How does a small helical protein grip a surface where exposed hydrophobic side chains lie among loop backbone and acidic residues? That is the problem at this site on the GXWXG protein from Opisthokonta, and the binder facing it is a 63-residue minibinder. All structures and outcomes here come from computed models assessed at the interface, with nothing measured.

Target sequence: MSSLEQKFEELTKKEGHVDEADIAAIFDQSKPVEPEYLIGQWEGGSFDTGHPTHELLKTHNWAGKNFHTVDDVEPIVLYDSAGARLRETKFRGVVSAAMIYDNFPIIDSFRYISHNVVIGGMNNKLIPKEAGTYYFYLRKIVG

Starting binder: SMTAFLSPEDRETYRRLKGHRKESILGLMLKIADYLIRLGAAGSQKARRLAELSLKQAKRKMQ

Co-folded model of the target and the binder:
């Protein structure tokens, strides 16, 4: 287990507040991932950094995302009729896979953590910039 | 009383935004504002500022 992966896993287990800067540092050091890598079903989790999205997803029992193809993605979130697509975008200096919502001004950018584990950063134009980036993670459902 | 920390203008914006709860975009903005207002009322100064910014953003969207 890499030092970066170990620090990531420690933060996923932390109860209570997590400093956004600590998650962002992990995200920034993480390698890019291809859109095709995301195909499959993934269960999700997030970090309590004080971002409003963390609480909103808890109240709606968010459980993950389903990526059927790069053009057919189910975010499996609170948003009715939410569809999305996968493309590469540049975010925080690195080109990597991103999920672009069809009906909301939201882009989720992904990086590789370890086999079947990715970290995501959500930017939502409907939330003030001052709230920062909402960070979350996905673990691939195998079997 | 939850909205006491908001200006009269921001309280009016919040009231108007409630009328849009069934719409995709404005409905999501309402959920964001609801959370930030609740946290602001509980004493978070950061959430109070974010609530005010969120409501000003919603007002522009409703124009």
């Amino acid at each position: 287990m890499s030092s970066l992966e170990q620090k990531f896993e420690e933060l996923t287990k932390k109860e209570g507040h997590v400093d956004e800067a600590d998650i962002a540092a992990i995200f920034d050091q993480s390698k890019p991932v291809e859109p095709e890598y995301l195909i499959g079903q993934w269960e999700g989790g997030s970090f309590d950094t004080g971002h409003p999205t963390h609480e909103l997803l808890k109240t709606h029992n968010w459980a993950g995302k389903n990526f059927h193809t790069v053009d057919d993605v189910e975010p499996i979130v609170l948003y009715d009729s939410a569809g999305a697509r996968l493309r590469e975008t540049k975010f925080r200096g690195v080109v990597s896979a991103a999920m672009i919502y069809d009906n909301f001004p939201i882009i989720d950018s992904f990086r590789y953590i370890s086999h079947n584990v990715v970290i995501g950063g959500m930017n939502n134009k409907l939330i003030p910039k001052e709230a920062g980036t909402y960070y979350f993670y996905l673990r691939k459902i195998v079997g | 009383s939850m909205t006491a920390f908001l200006s009269p203008e921001d309280r009016e914006t919040y009231r108007r935004l409630k009328g849009h709860r069934k719409e995709s975009i404005l409905g999501l903005m309402l959920k964001i504002a609801d959370y930030l207002i609740r946290l602001g009322a509980a004493g978070s100064q950061k959430a109070r500022r974010l609530a005010e910014l969120s409501l000003k953003q919603a007002k522009r969207k409703m124009q």

Initially, binder helix 2 lies across the target's F104, L126, I127 and P52, while helix 3 covers P128, E130 and A131. Each step makes one mutation in the working design, meaning the best variant so far, and is compared with it.

The first step, K31A in helix 2, is predicted to be tolerated. The lysine only grazes the target's L56, H60 and L78, and alanine still brushes L56, so there seems little to lose. Binder L28 leaves target Y79 without evident cost. The working design keeps K31.

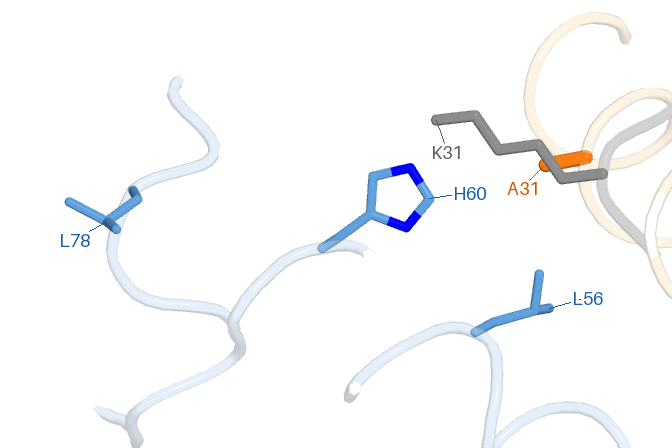
K31A near target L56, H60 and L78, with the old side chain gray, the new one orange and target residues blue. In every panel, a dashed line is a polar contact in that particular model; some don't hold up in repeat predictions, and the text doesn't count them.

L50I, in helix 3, is expected to make no real difference. Both isomers rest against the target's P128, E130 and A131, which suggests that this patch is indifferent to where the side chain branches. L50 stays.

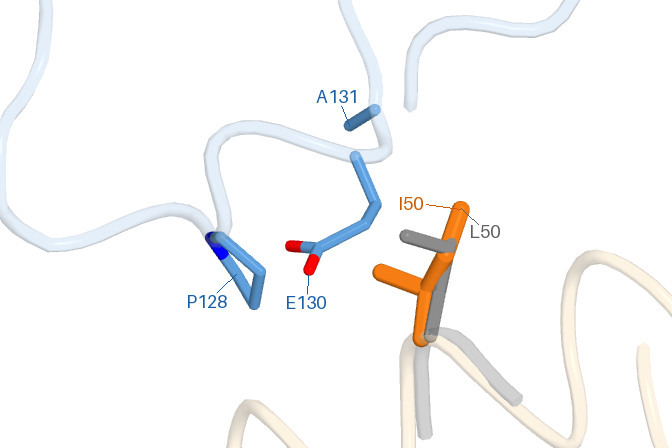
L50I beside target P128, E130 and A131.

I25Q, in helix 2, is strongly favored by the calculation. Glutamine keeps isoleucine's contacts with target F104 and L126 and adds a hydrogen bond to the backbone of N103. That bond probably explains the gain, although binder I32 also trades target L126 for P52, and binder L28 loses Y79. Q25 is carried forward.

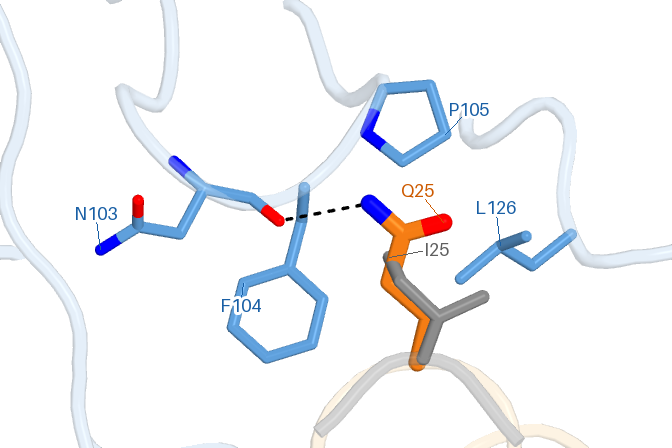
I25Q with target N103, F104, P105 and L126.

Next door, S24N is predicted to be severely damaging. Serine sits against target F104, but with asparagine the binder cannot be placed reliably, so there are no new contacts to interpret. A larger polar group may fit poorly beside the ring. The mutation is dropped.

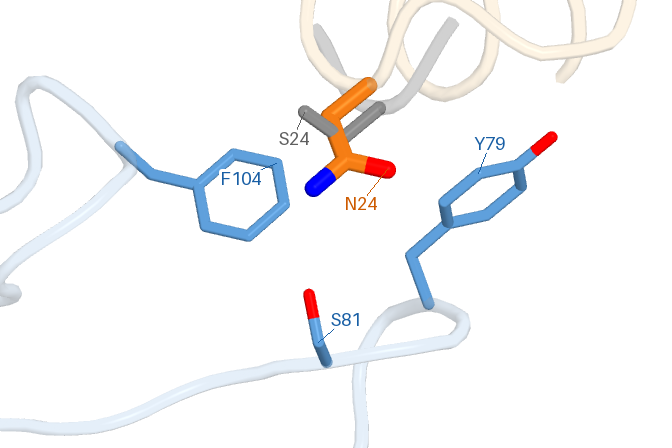
S24N, laid onto the earlier design's pose, with target Y79, S81 and F104.

L53M, in helix 3, is expected to hurt. Methionine meets the same target residues as leucine, P128 and E130, so the contacts do not explain the loss. Holding a more flexible chain still may be the cost, and L53 remains.

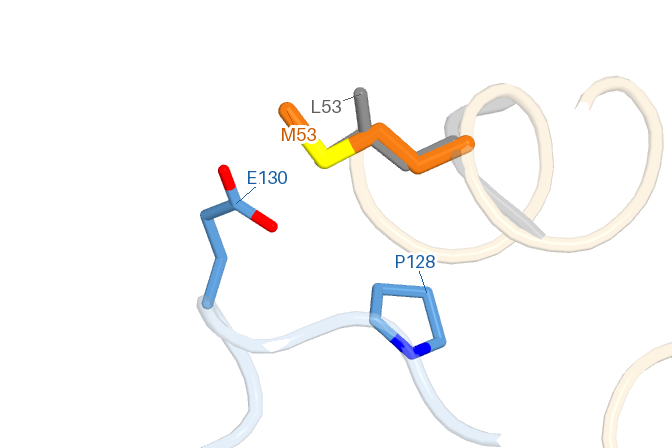
L53M beside target P128 and E130.

I32M, in the middle of helix 2, is heavily disfavored. Isoleucine lies against target P52 and I127. Methionine reaches T53 and L56 as well, but the binder shifts and its Q57 comes away from target P128. The longer chain seems to gain neighbors at the expense of the overall fit, so I32 is retained.

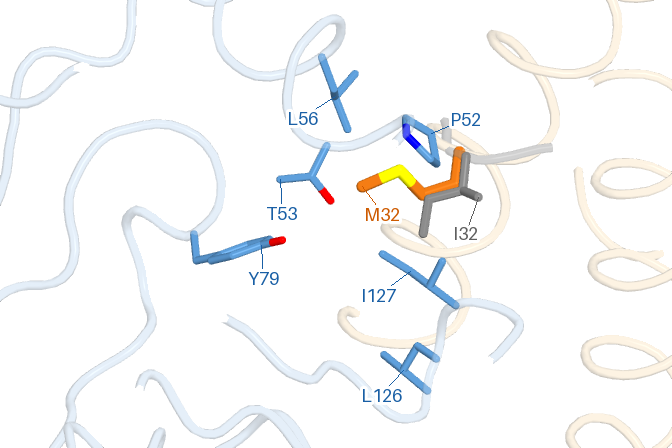
I32M among target P52, T53, L56, Y79, L126 and I127.

K22V, in the loop before helix 2, is predicted to be damaging. Lysine skims target Y79, whereas valine has no lasting partner. Binder K61 picks up target L126, but binder S24 loses F104, so the effect may come from disturbing the start of the helix. K22 stays.

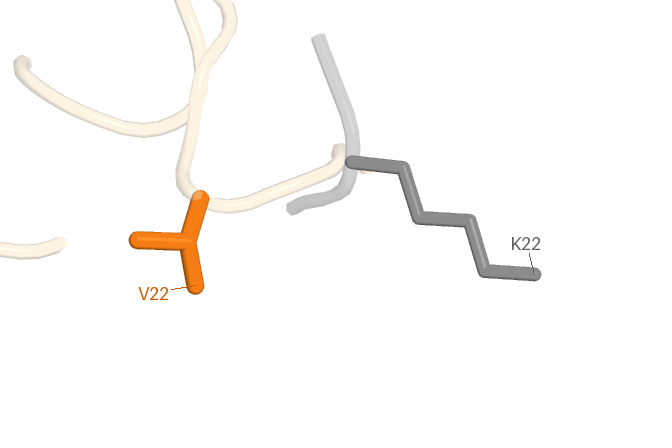
K22V, with the old binder laid onto the new pose and no target residue close enough to draw.

L39R, at the far end of helix 2, is expected to help. Leucine makes no consistent contact, and arginine only just reaches target G50. Elsewhere, binder L28 regains target Y79 and binder K61 meets L126, so the benefit may be indirect. R39 joins the working design.

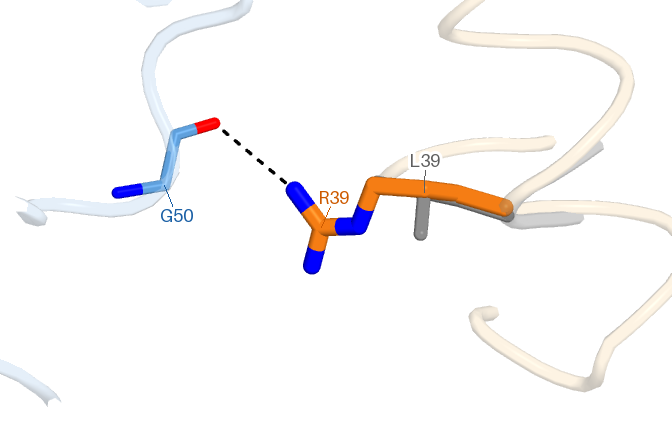
L39R near target G50.

M29Y, in helix 2, is strongly disfavored by the calculation. Either side chain leans on target L126, but with tyrosine, binder I32 swaps target P52 for L126 and binder K61 loses L126. The bulky ring plausibly upsets the packing around that leucine, and it is not kept.

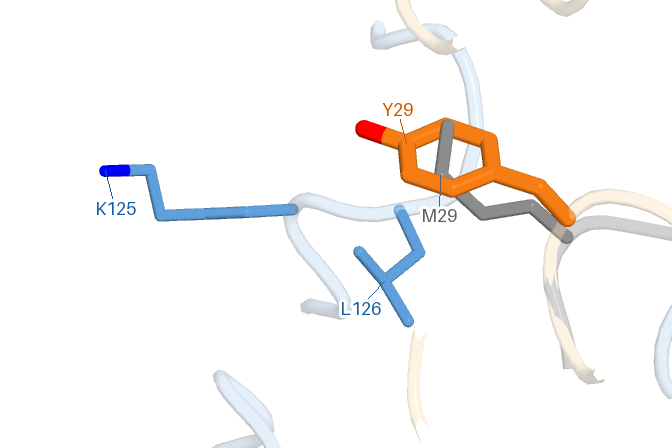
M29Y beside target K125 and L126.

M29L, at the same position, is expected to hurt, though less. Contact with target L126 survives, binder I32 and Q57 gain it too, and binder L50 gains target P128. These additions do not account for the decline. Perhaps unbranched methionine adapts to L126 better than either replacement, and it stays.

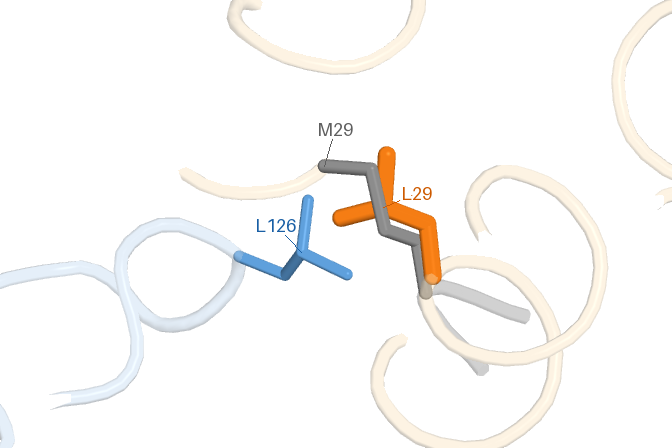
M29L against target L126.

S24P is predicted to be advantageous. In the current working design serine makes only glancing contact with target F104, while proline settles against the ring. Proline offers a compact nonpolar surface and often suits a helix's first turn, which could explain why it fares so differently from asparagine. P24 is adopted.

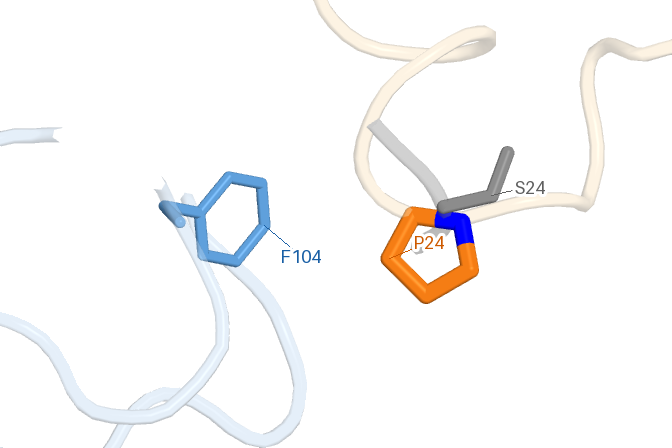
S24P against target F104.

Y35F, in helix 2, is neither favored nor disfavored. Both rings lie on target P52 and E55, suggesting that the tyrosine hydroxyl contributes little. The working design is unchanged.

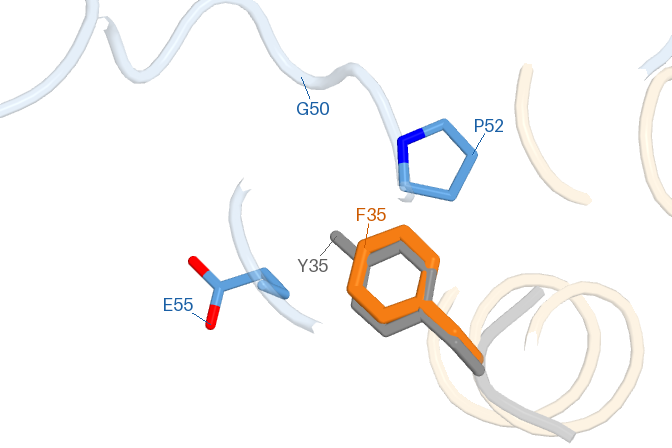
Y35F with target G50, P52 and E55.

I32H is predicted to be damaging. Histidine retains target P52 and I127, but it puts a polar ring between nonpolar partners, and binder Q57 again loses target P128. Taken with the methionine result, this suggests a preference for a compact aliphatic side chain. I32 remains.

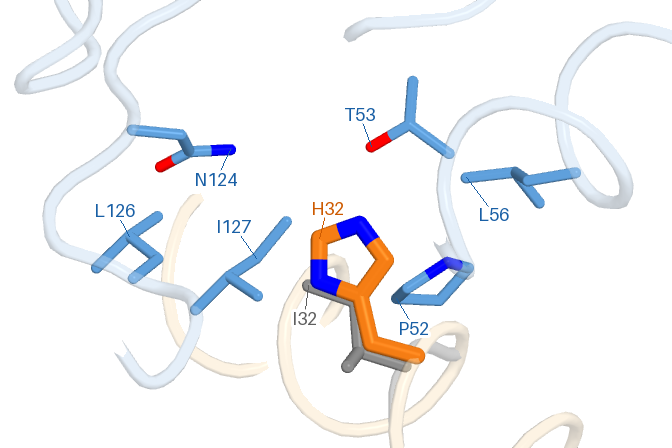
I32H among target P52, T53, L56, N124, L126 and I127.

Q57G, in helix 3, is predicted to be tolerated. Glycine gives up both a hydrogen bond to the target's K125 backbone and contact with P128, so the contacts alone would suggest a penalty. Apparently they count for little, which cautions against blaming other declines on Q57 leaving P128. With no gain, Q57 is kept.

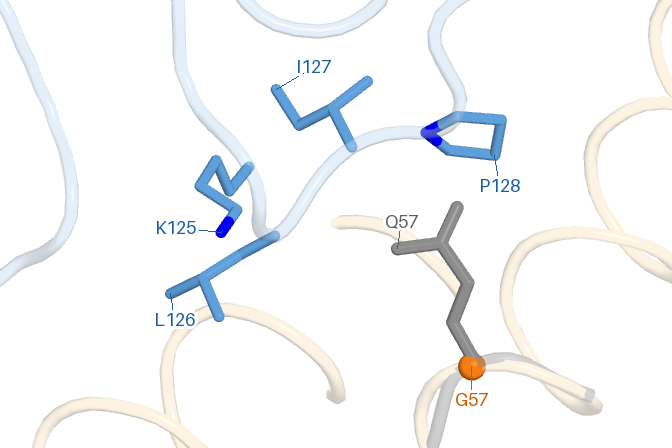
Q57G alongside target K125, L126, I127 and P128.

Y35H is expected neither to help nor to hurt. The smaller, more polar ring covers target P52 and E55 as tyrosine does, so the aromatic residues tried here look interchangeable. Histidine is not carried forward.

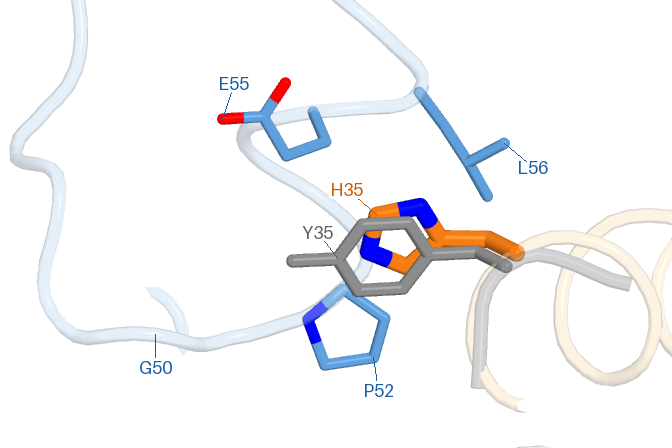
Y35H with target G50, P52, E55 and L56.

Q25F is disfavored by the calculation. Phenylalanine spreads over target N103, F104, P105 and L126, but cannot form the hydrogen bond to the N103 backbone, and binder Q57 slips off target P128. Since isoleucine also ranks below glutamine, that bond probably outweighs extra hydrophobic surface. Q25 stays.

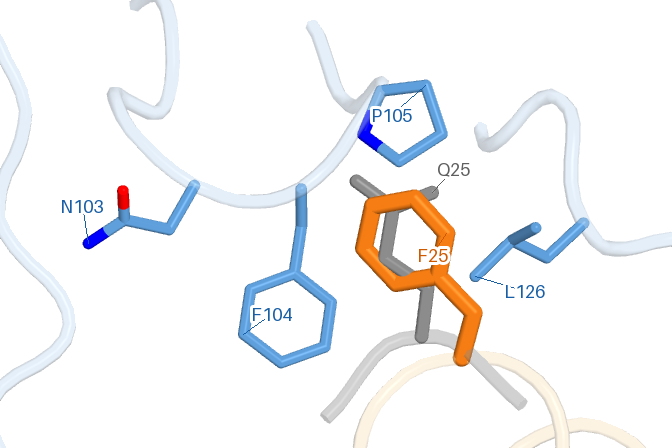
Q25F with target N103, F104, P105 and L126.

Y35I is predicted to be advantageous. Isoleucine keeps target P52 and E55 and adds L56. Binder R38 and R39 now both form salt bridges with E55, and R39 hydrogen-bonds to the target's G50 backbone. Removing the ring may give the arginines access, which phenylalanine and histidine would not do. I35 is adopted.

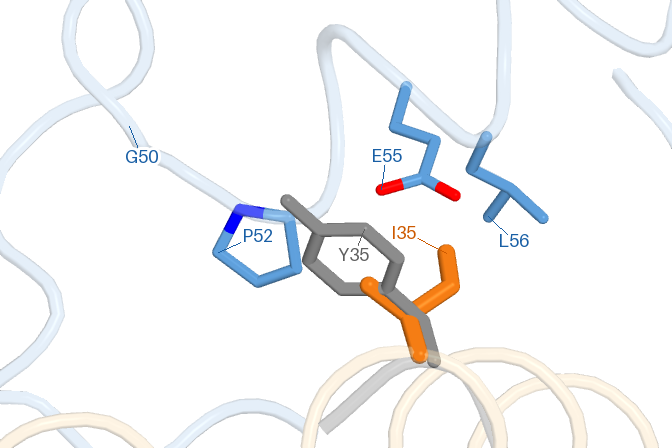
Y35I with target G50, P52, E55 and L56.

The best design of the series is S24P+I25Q+Y35I+L39R. The calculation favors it by a wide margin over the start, and its interface is modelled with confidence.

Final binder: SMTAFLSPEDRETYRRLKGHRKEPQLGLMLKIADILIRRGAAGSQKARRLAELSLKQAKRKMQ

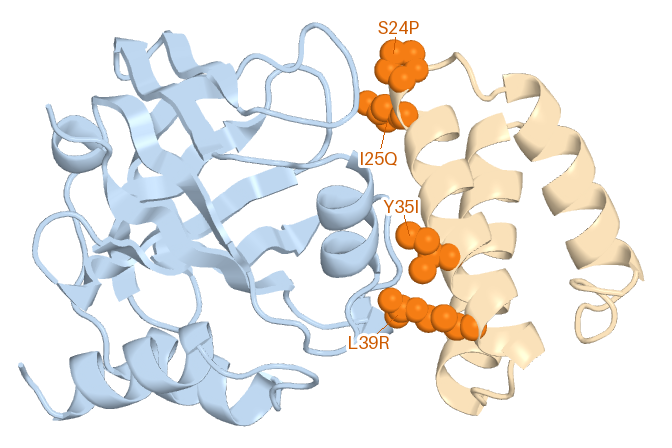
The whole final complex, with the target pale blue, the binder pale orange and the side chains that differ from the start as orange spheres.

For this target, the predictions favor an interface carried mainly by binder helix 2. At one end, they prefer proline at 24 against target F104, and glutamine at 25, which can touch F104 and L126 while bonding to the N103 backbone. In the middle, they favor flexible methionine at 29 on target L126 and compact isoleucine at 32 against P52 and I127. At the other end, they prefer isoleucine to an aromatic at 35, with arginines at 38 and 39 paired with target E55.

On helix 3, leucine is favored over methionine at binder position 53, while 50 accepts leucine or isoleucine. The side chains of binder K31 and Q57 each appear dispensable where tested. The calculations argue against asparagine at 24, purely hydrophobic residues at 25, tyrosine or leucine at 29, methionine or histidine at 32, and valine at loop position 22. They also give no reason to add bulk merely to touch more of the target, since well-fitting side chains and well-placed polar partners appear to matter more.